# Editing a minibinder against a DUF2487 protein

The target is a DUF2487 domain-containing protein from Bacillaceae.

Target sequence: MKWTSGDVATYEKERDYIDTALIPLLPVSIRQGARRLASGGELVGLVAAEAERQLRGRVFLLPAFVYFADEPRASLAERLADWTSRLEQEGMKHVFYVTCDRAWQEEAAKADRVWLVPAVPLESMDESYKHELVHGQAAELIRFFVNRWTKD

Starting binder: MSAEEAEREFRRKLMELRNDIKSLMILVEHYARKGKLDSPFFKREARIKLREIRRLYRELMRAERRRRQ

Predicted complex (target, then binder):
């Protein structure tokens, strides 16, 4: 399910089965590093969309959590914890985040809620290689979900 | 199409088919645990995925024929 009015209407009827929220973590900067951040954000968007397509009926892909790349990490971690808590209160059994931003390395290492996708430059890839990369990374993300689902 | 390109295309289609079969089974098991395999919503979603899997199988068979030429 995606964040559209039609899919939200479906979610409201199927809450018991659509029990997993997926949220991209997207850093923004318009400085010289902007192309790398945009490329990573694009890859995360493609990977998350493919995972949702495969698991339509269980996974709800929400709008991205967007932040400036230079925001303090402790502050971002607090905001993320608040998002997780609110989504769980609203009925999500599982809340997961996906990102290319290596600033989340410590959270990803906990193997709990955050999945780190290796960043690669998309703008120089042919479409065939990009397709293989996206599907491969989506399979890894889905394995992360399965591992977390089966620990319940 | 070169032999290398045909082999890569075949491997891509095989991966896509495998992933969609695995994800369908994940969803089937999830709805079975909740006793809701026969829900109208799940039956519709399962039909859509089965249609996609059939399309991927046909694409895989076309890629196989190209690979063997």
């Amino acid at each position: 399910m995606k964040w559209t009015s039609g899919d939200v209407a479906t979610y409201e009827k199927e809450r018991d089965y659509i029990d997993t929220a997926l949220i991209p973590l997207l850093p923004v900067s318009i400085r010289q590093g902007a192309r790398r951040l945009a490329s990573g954000g694009e890859l995360v968007g493609l990977v998350a969309a493919e995972a949702e397509r495969q698991l339509r009926g269980r996974v709800f892909l929400l709008p991205a959590f967007v932040y400036f790349a230079d925001e303090p990490r402790a502050s971002l971690a607090e905001r993320l914890a608040d998002w997780t808590s609110r989504l769980e209160q609203e009925g999500m059994k599982h809340v997961f985040y996906v990102t290319c931003d290596r600033a989340w390395q410590e959270e990803a290492a906990k193997a709990d809620r955050v999945w780190l996708v290796p960043a690669v430059p998309l703008e120089s890839m042919d479409e065939s290689y990009k397709h293989e990369l996206v599907h491969g990374q989506a399979a890894e993300l889905i394995r992360f979900f399965v591992n977390r689902w089966t620990k319940d | 199409m070169s032999a290398e390109e045909a082999e890569r295309e075949f491997r891509r289609k095989l991966m896509e088919l495998r992933n969609d079969i695995k994800s369908l089974m994940i969803l089937v098991e999830h709805y079975a645990r909740k006793g809701k395999l026969d829900s109208p919503f799940f039956k519709r979603e399962a039909r859509i995925k089965l249609r996609e899997i059939r399309r991927l199988y046909r694409e895989l068979m076309r890629a196989e024929r190209r690979r063997r030429q």

All structures and binding effects described here are computed predictions, not measurements.

## 1. What do N19E, S23V and L27I do in the binder's first helix?

Result: The variant ranks far worse than the start. Originally, binder S23 hydrogen-bonds to the backbone of target Q54, L27 rests against target L55, and N19 only grazes the surface. The variant cannot be placed reliably, so the contacts do not reveal which edit is responsible.

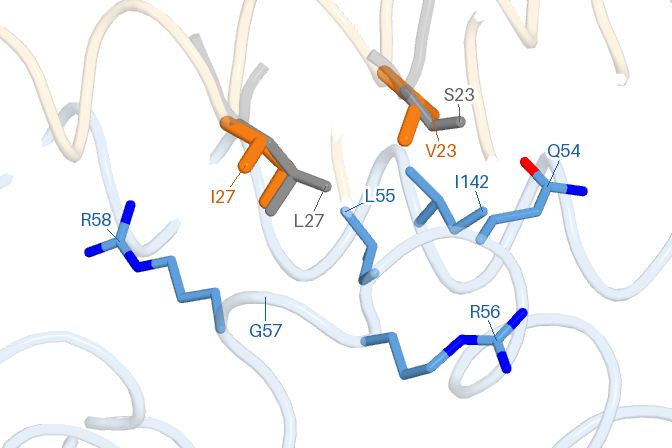
L27I and S23V near target Q54 and L55, with old side chains gray, new ones orange and target residues blue. Each close-up shows one of several predicted models, with close polar atoms joined by dashes; the discussion ignores those that don't recur across predictions.

## 2. What about R8Q in the first helix, with F41E and E45K in the second?

Result: This also ranks far worse, and no dependable pose emerges. Binder R8 hardly contacts the target, but F41 lies against target T10, E14 and G57, and E45 forms a salt bridge with target R56. The edits would put like charges beside target E14 and R56, so repulsion is plausible.

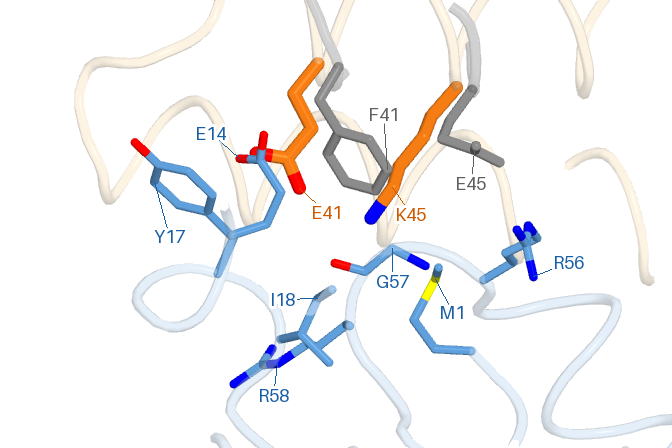
F41E and E45K laid onto the earlier pose, near target E14 and R56.

## 3. How does the nonpolar trio E16I, I26M and K49M fare?

Result: The ranking barely moves, and the start is kept. The binder adopts a different pose: I26 sits against target L55, V146 and W149, whereas M26 meets target P118, V120, L133 and Q137. The hydrogen bonds from binder E16 and K49 disappear. Given the move, this says little about what the original site tolerates.

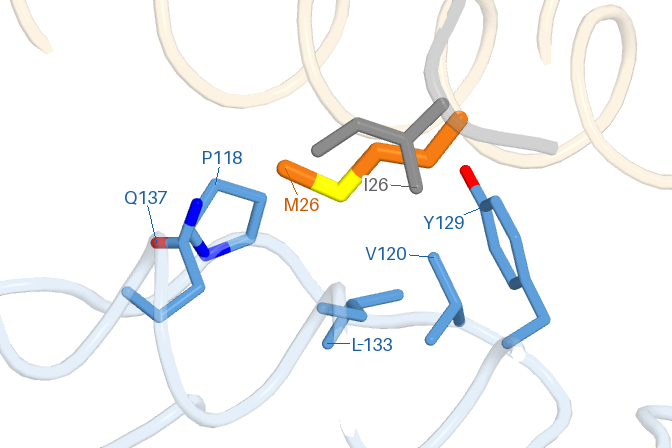
I26M near target P118, V120 and L133, with the old binder laid onto the new pose.

## 4. What follows from R12E, E16R and L27I?

Result: The variant ranks about level with the start and is not kept. Binder position 12 loses its salt bridge to target E132, while binder R8 and R11 gain bridges to target D126 and E132, perhaps compensating. R16 meets target H135. I27 keeps contact with target L55 and adds G57, suggesting that a similar hydrophobic side chain fits.

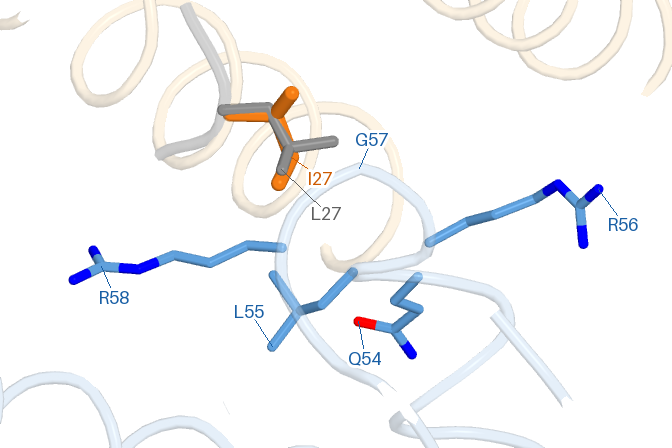
L27I beside target L55 and G57.

## 5. How do R8Y, H30D and F41Y combine?

Result: The modelled interface deteriorates sharply, leaving no trustworthy pose. In the start, binder H30 hydrogen-bonds to target R58 and the Y17 backbone. Losing that ring, or adding a hydroxyl to binder F41, could disturb the fit, but the effects cannot be separated.

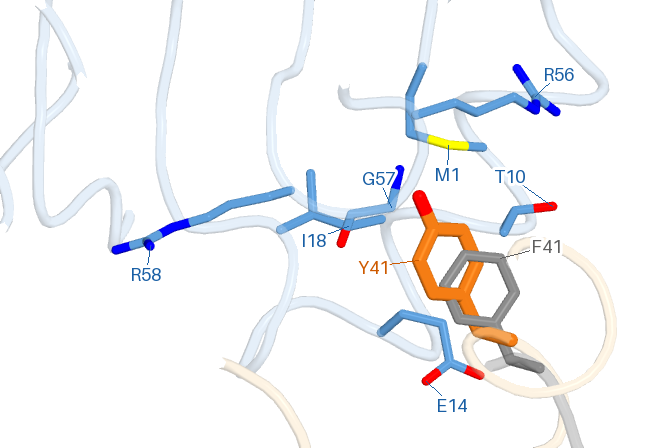
F41Y laid onto the earlier pose, near target T10, E14 and G57.

## 6. What does E16R do alone?

Result: The ranking is essentially unchanged, so the start stays. Binder E16 hydrogen-bonds to target H131, while arginine leans on target H135, near the like charge of R53. This position appears to accept either charge.

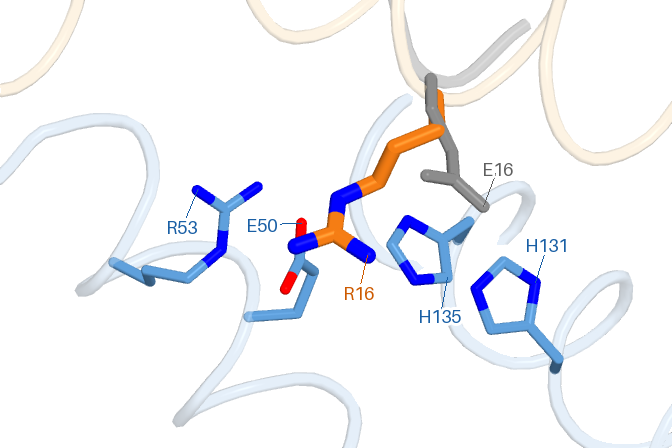
E16R among target R53, H131 and H135.

## 7. What happens with D20W in the first helix?

Result: The modelled interface improves, making this the best design so far. Binder D20 forms a salt bridge with target R53 but also sits near the negative E50. Tryptophan instead lies against target R53 and Q54. Its broad, neutral ring probably adds packing while relieving repulsion, outweighing the lost bridge. D20W is carried forward.

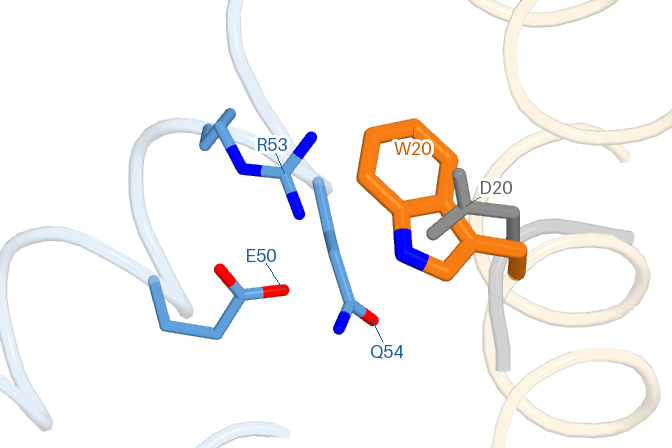
D20W beside target E50, R53 and Q54.

## 8. How does the second helix respond to F41K?

Result: The variant ranks worse than the D20W design. Binder F41 nestles among target M1, T10, E14 and G57. With lysine, the pose changes and K41 hydrogen-bonds to the backbone of target S124. The phenyl ring likely helps anchor the original orientation.

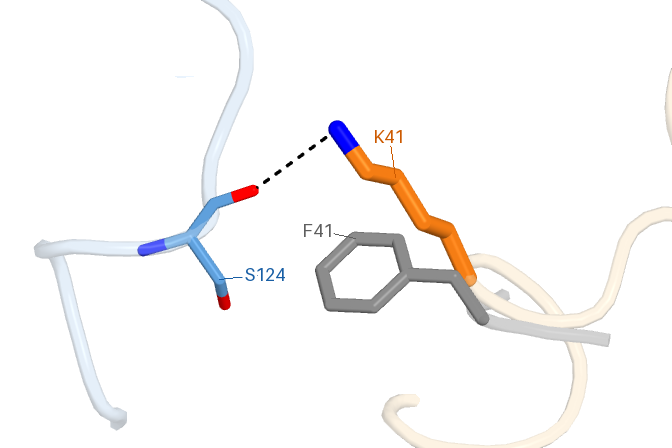
F41K near target S124, with the old binder laid onto the new pose.

## 9. What does a charge introduced by L27E do?

Result: The modelled interface deteriorates. Like leucine, binder E27 touches target L55, and it adds hydrogen bonds to the target backbone at R56 and G57. These may not repay the cost of stripping water from a charged group. Binder E52 also loses its salt bridge to target R53.

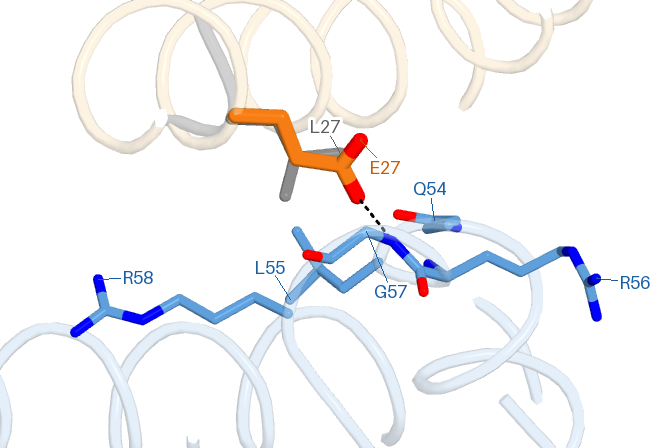
L27E alongside target L55, R56 and G57.

## 10. Where do R8L, H30D and F41V land?

Result: They rank far below the best design so far. Binder D30 gains a salt bridge to target R58 but loses histidine's contacts with target Y17. L8 gives up the bridge that R8 now makes to target E132, and the smaller V41 no longer reaches target M1, T10 or G57. Together, the losses seem to outweigh the new charge pair.

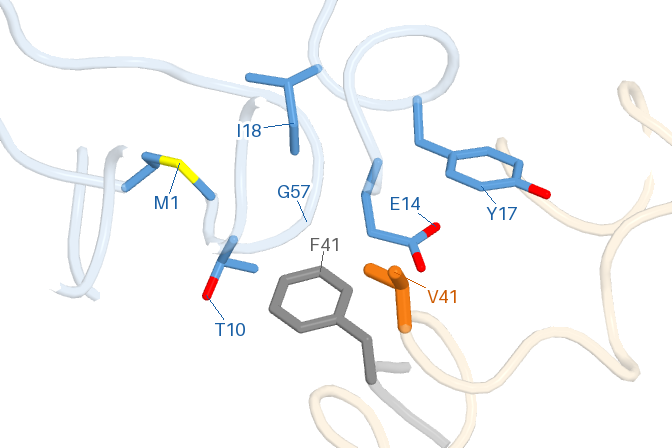
F41V near target T10, E14, Y17 and G57.

## 11. What comes of W20R, L27H and K49Q?

Result: The ranking is far worse. Binder R20 pairs with target E50 but sits near the positive R53, mirroring aspartate's earlier conflict. H27 trades packing against target L55 for contact with G57, and the backbone hydrogen bond from position 49 moves from target R56 to R53. Lost hydrophobic packing may contribute, though no edit is isolated.

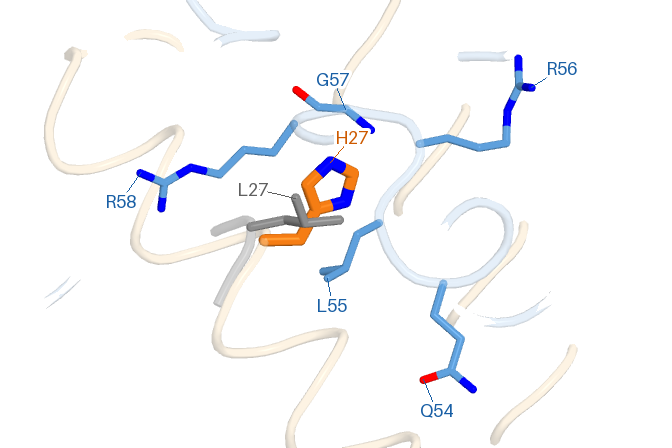
L27H next to target L55 and G57.

## 12. What does E45N change in the second helix?

Result: This variant ranks worse. Binder E45 lies along target R56 and forms a salt bridge with it, while the shorter, neutral asparagine only brushes it. Both reach and negative charge probably matter.

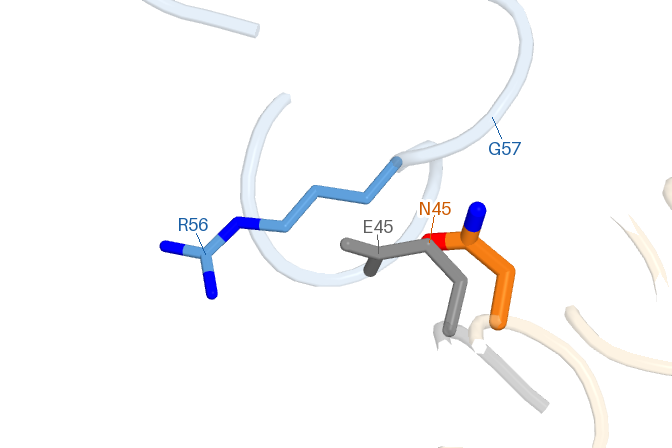
E45N beside target R56 and G57.

## 13. How do E16A, Y31M and F41Q fare?

Result: The modelled interface deteriorates greatly, with no reliable placement. Binder Y31 and F41 both normally press against target G57, and Y31 also hydrogen-bonds to its backbone. Removing both rings may undo this patch, although E16A also removes a hydrogen bond to target H131.

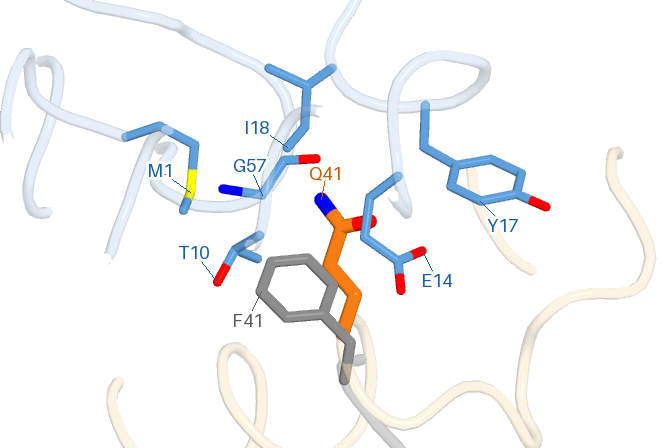
F41Q laid onto the earlier pose, near target T10, E14 and G57.

## 14. What is the effect of S23G in the first helix?

Result: This single edit ranks far worse. Binder S23 fits against target Q54 and hydrogen-bonds to it, whereas glycine scarcely reaches target Q54 or L55. The lost contact is a likely cause, and glycine's flexibility may also loosen the helix.

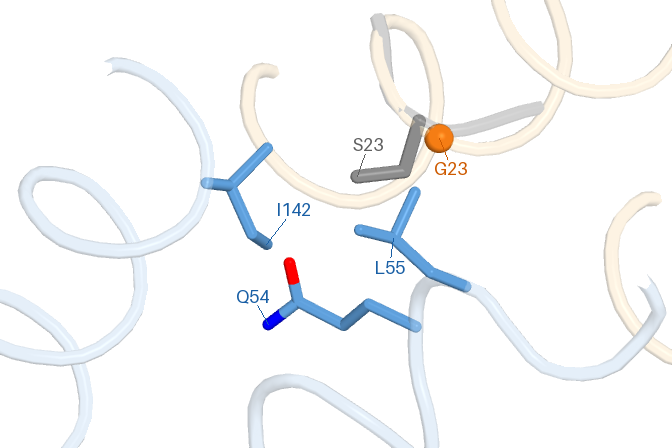
S23G near target Q54, L55 and I142.

## 15. What do R12F, E16K and H30W do along the first helix?

Result: The variant ranks better and becomes the best design so far, with all three edits joining D20W. Binder F12 gives up arginine's hydrogen bond to target S128 but spreads across target H131, E132 and H135. K16 keeps contact with target H135 while losing the bond to H131.

Binder W30 preserves histidine's backbone hydrogen bond to target Y17 and its packing against Y17 and R58, and also reaches target D19. Binder W20 gains a hydrogen bond to target E50. Broader aromatic packing plausibly helps, but no single edit can take the credit.

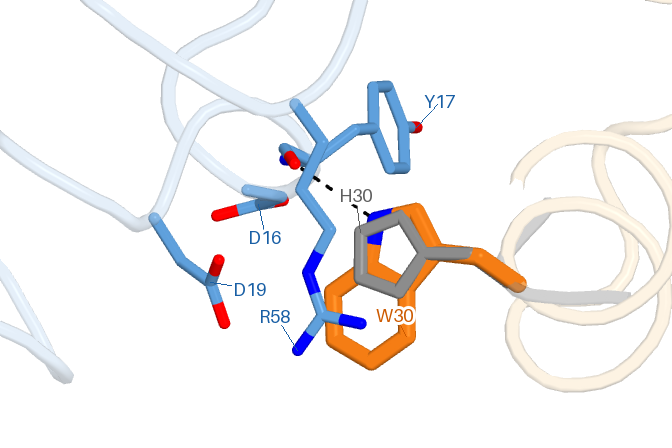
H30W among target Y17, D19 and R58.

## 16. How does this design respond to S23A, E45R and K49A?

Result: Its modelled interface deteriorates steeply. Binder A23 still touches target Q54 but loses the hydrogen bond, and A49 loses lysine's bond to the target R56 backbone. R45 replaces the salt bridge to that same arginine with a like charge. Any of these could contribute.

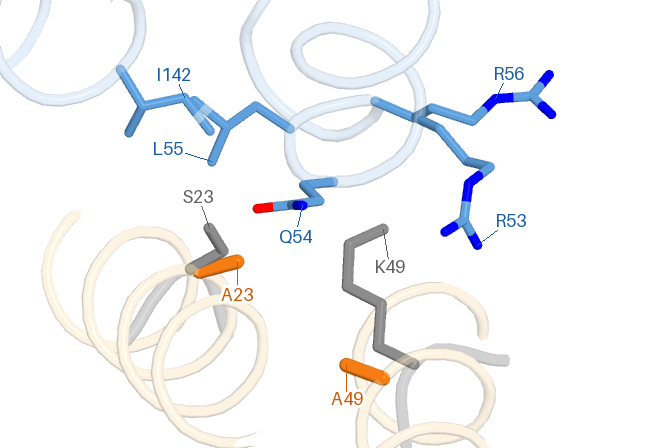
S23A and K49A near target Q54 and R56.

## 17. What about K16E, Y31M and E45I?

Result: The combination ranks far worse. Binder M31 keeps contact with target Y17 but loses tyrosine's hold on G57. I45 touches target R56 without a salt bridge, and E16 only skims target H131 and H135. Nonpolar contact seems a poor substitute for the lost polar bonds, though the edits are not separated.

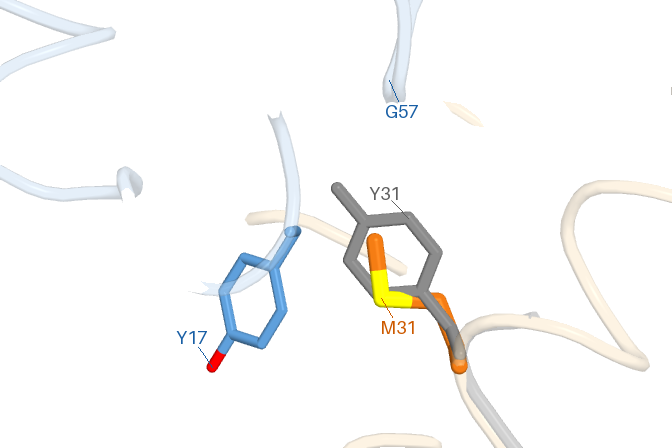
Y31M beside target Y17 and G57.

## The overall best design

Variant 15, carrying R12F, E16K, D20W and H30W, ranks far better than the start, and its interface is predicted with confidence.

Final sequence: MSAEEAEREFRFKLMKLRNWIKSLMILVEWYARKGKLDSPFFKREARIKLREIRRLYRELMRAERRRRQ

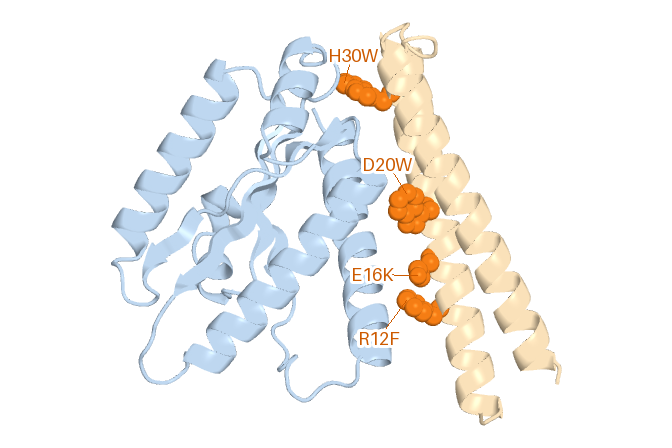
The final complex, with the target pale blue, the binder pale orange and side chains changed from the start as orange spheres.

## What this target wants from a binder

The predictions favor a binder that grips the target stretch from R53 to R58. Single edits give the clearest guidance on binder positions: a broad aromatic at 20 against target R53 and Q54, serine at 23 bonding to target Q54, and a hydrophobic side chain at 27 against target L55. In the second helix, they favor phenylalanine at 41 near target T10, E14 and G57, and glutamate at 45 opposite target R56.

Combined edits more tentatively support aromatics at binder positions 12, 30 and 31, with the latter two also hydrogen-bonding to the target backbone. Binder position 16 appears tolerant of either charge.

The predictions argue against glycine at binder position 23, a negative charge at 27, replacing F41 and removing the acid at 45. A new hydrogen bond or salt bridge is no guarantee of a better ranking, especially when it costs packing or brings like charges together.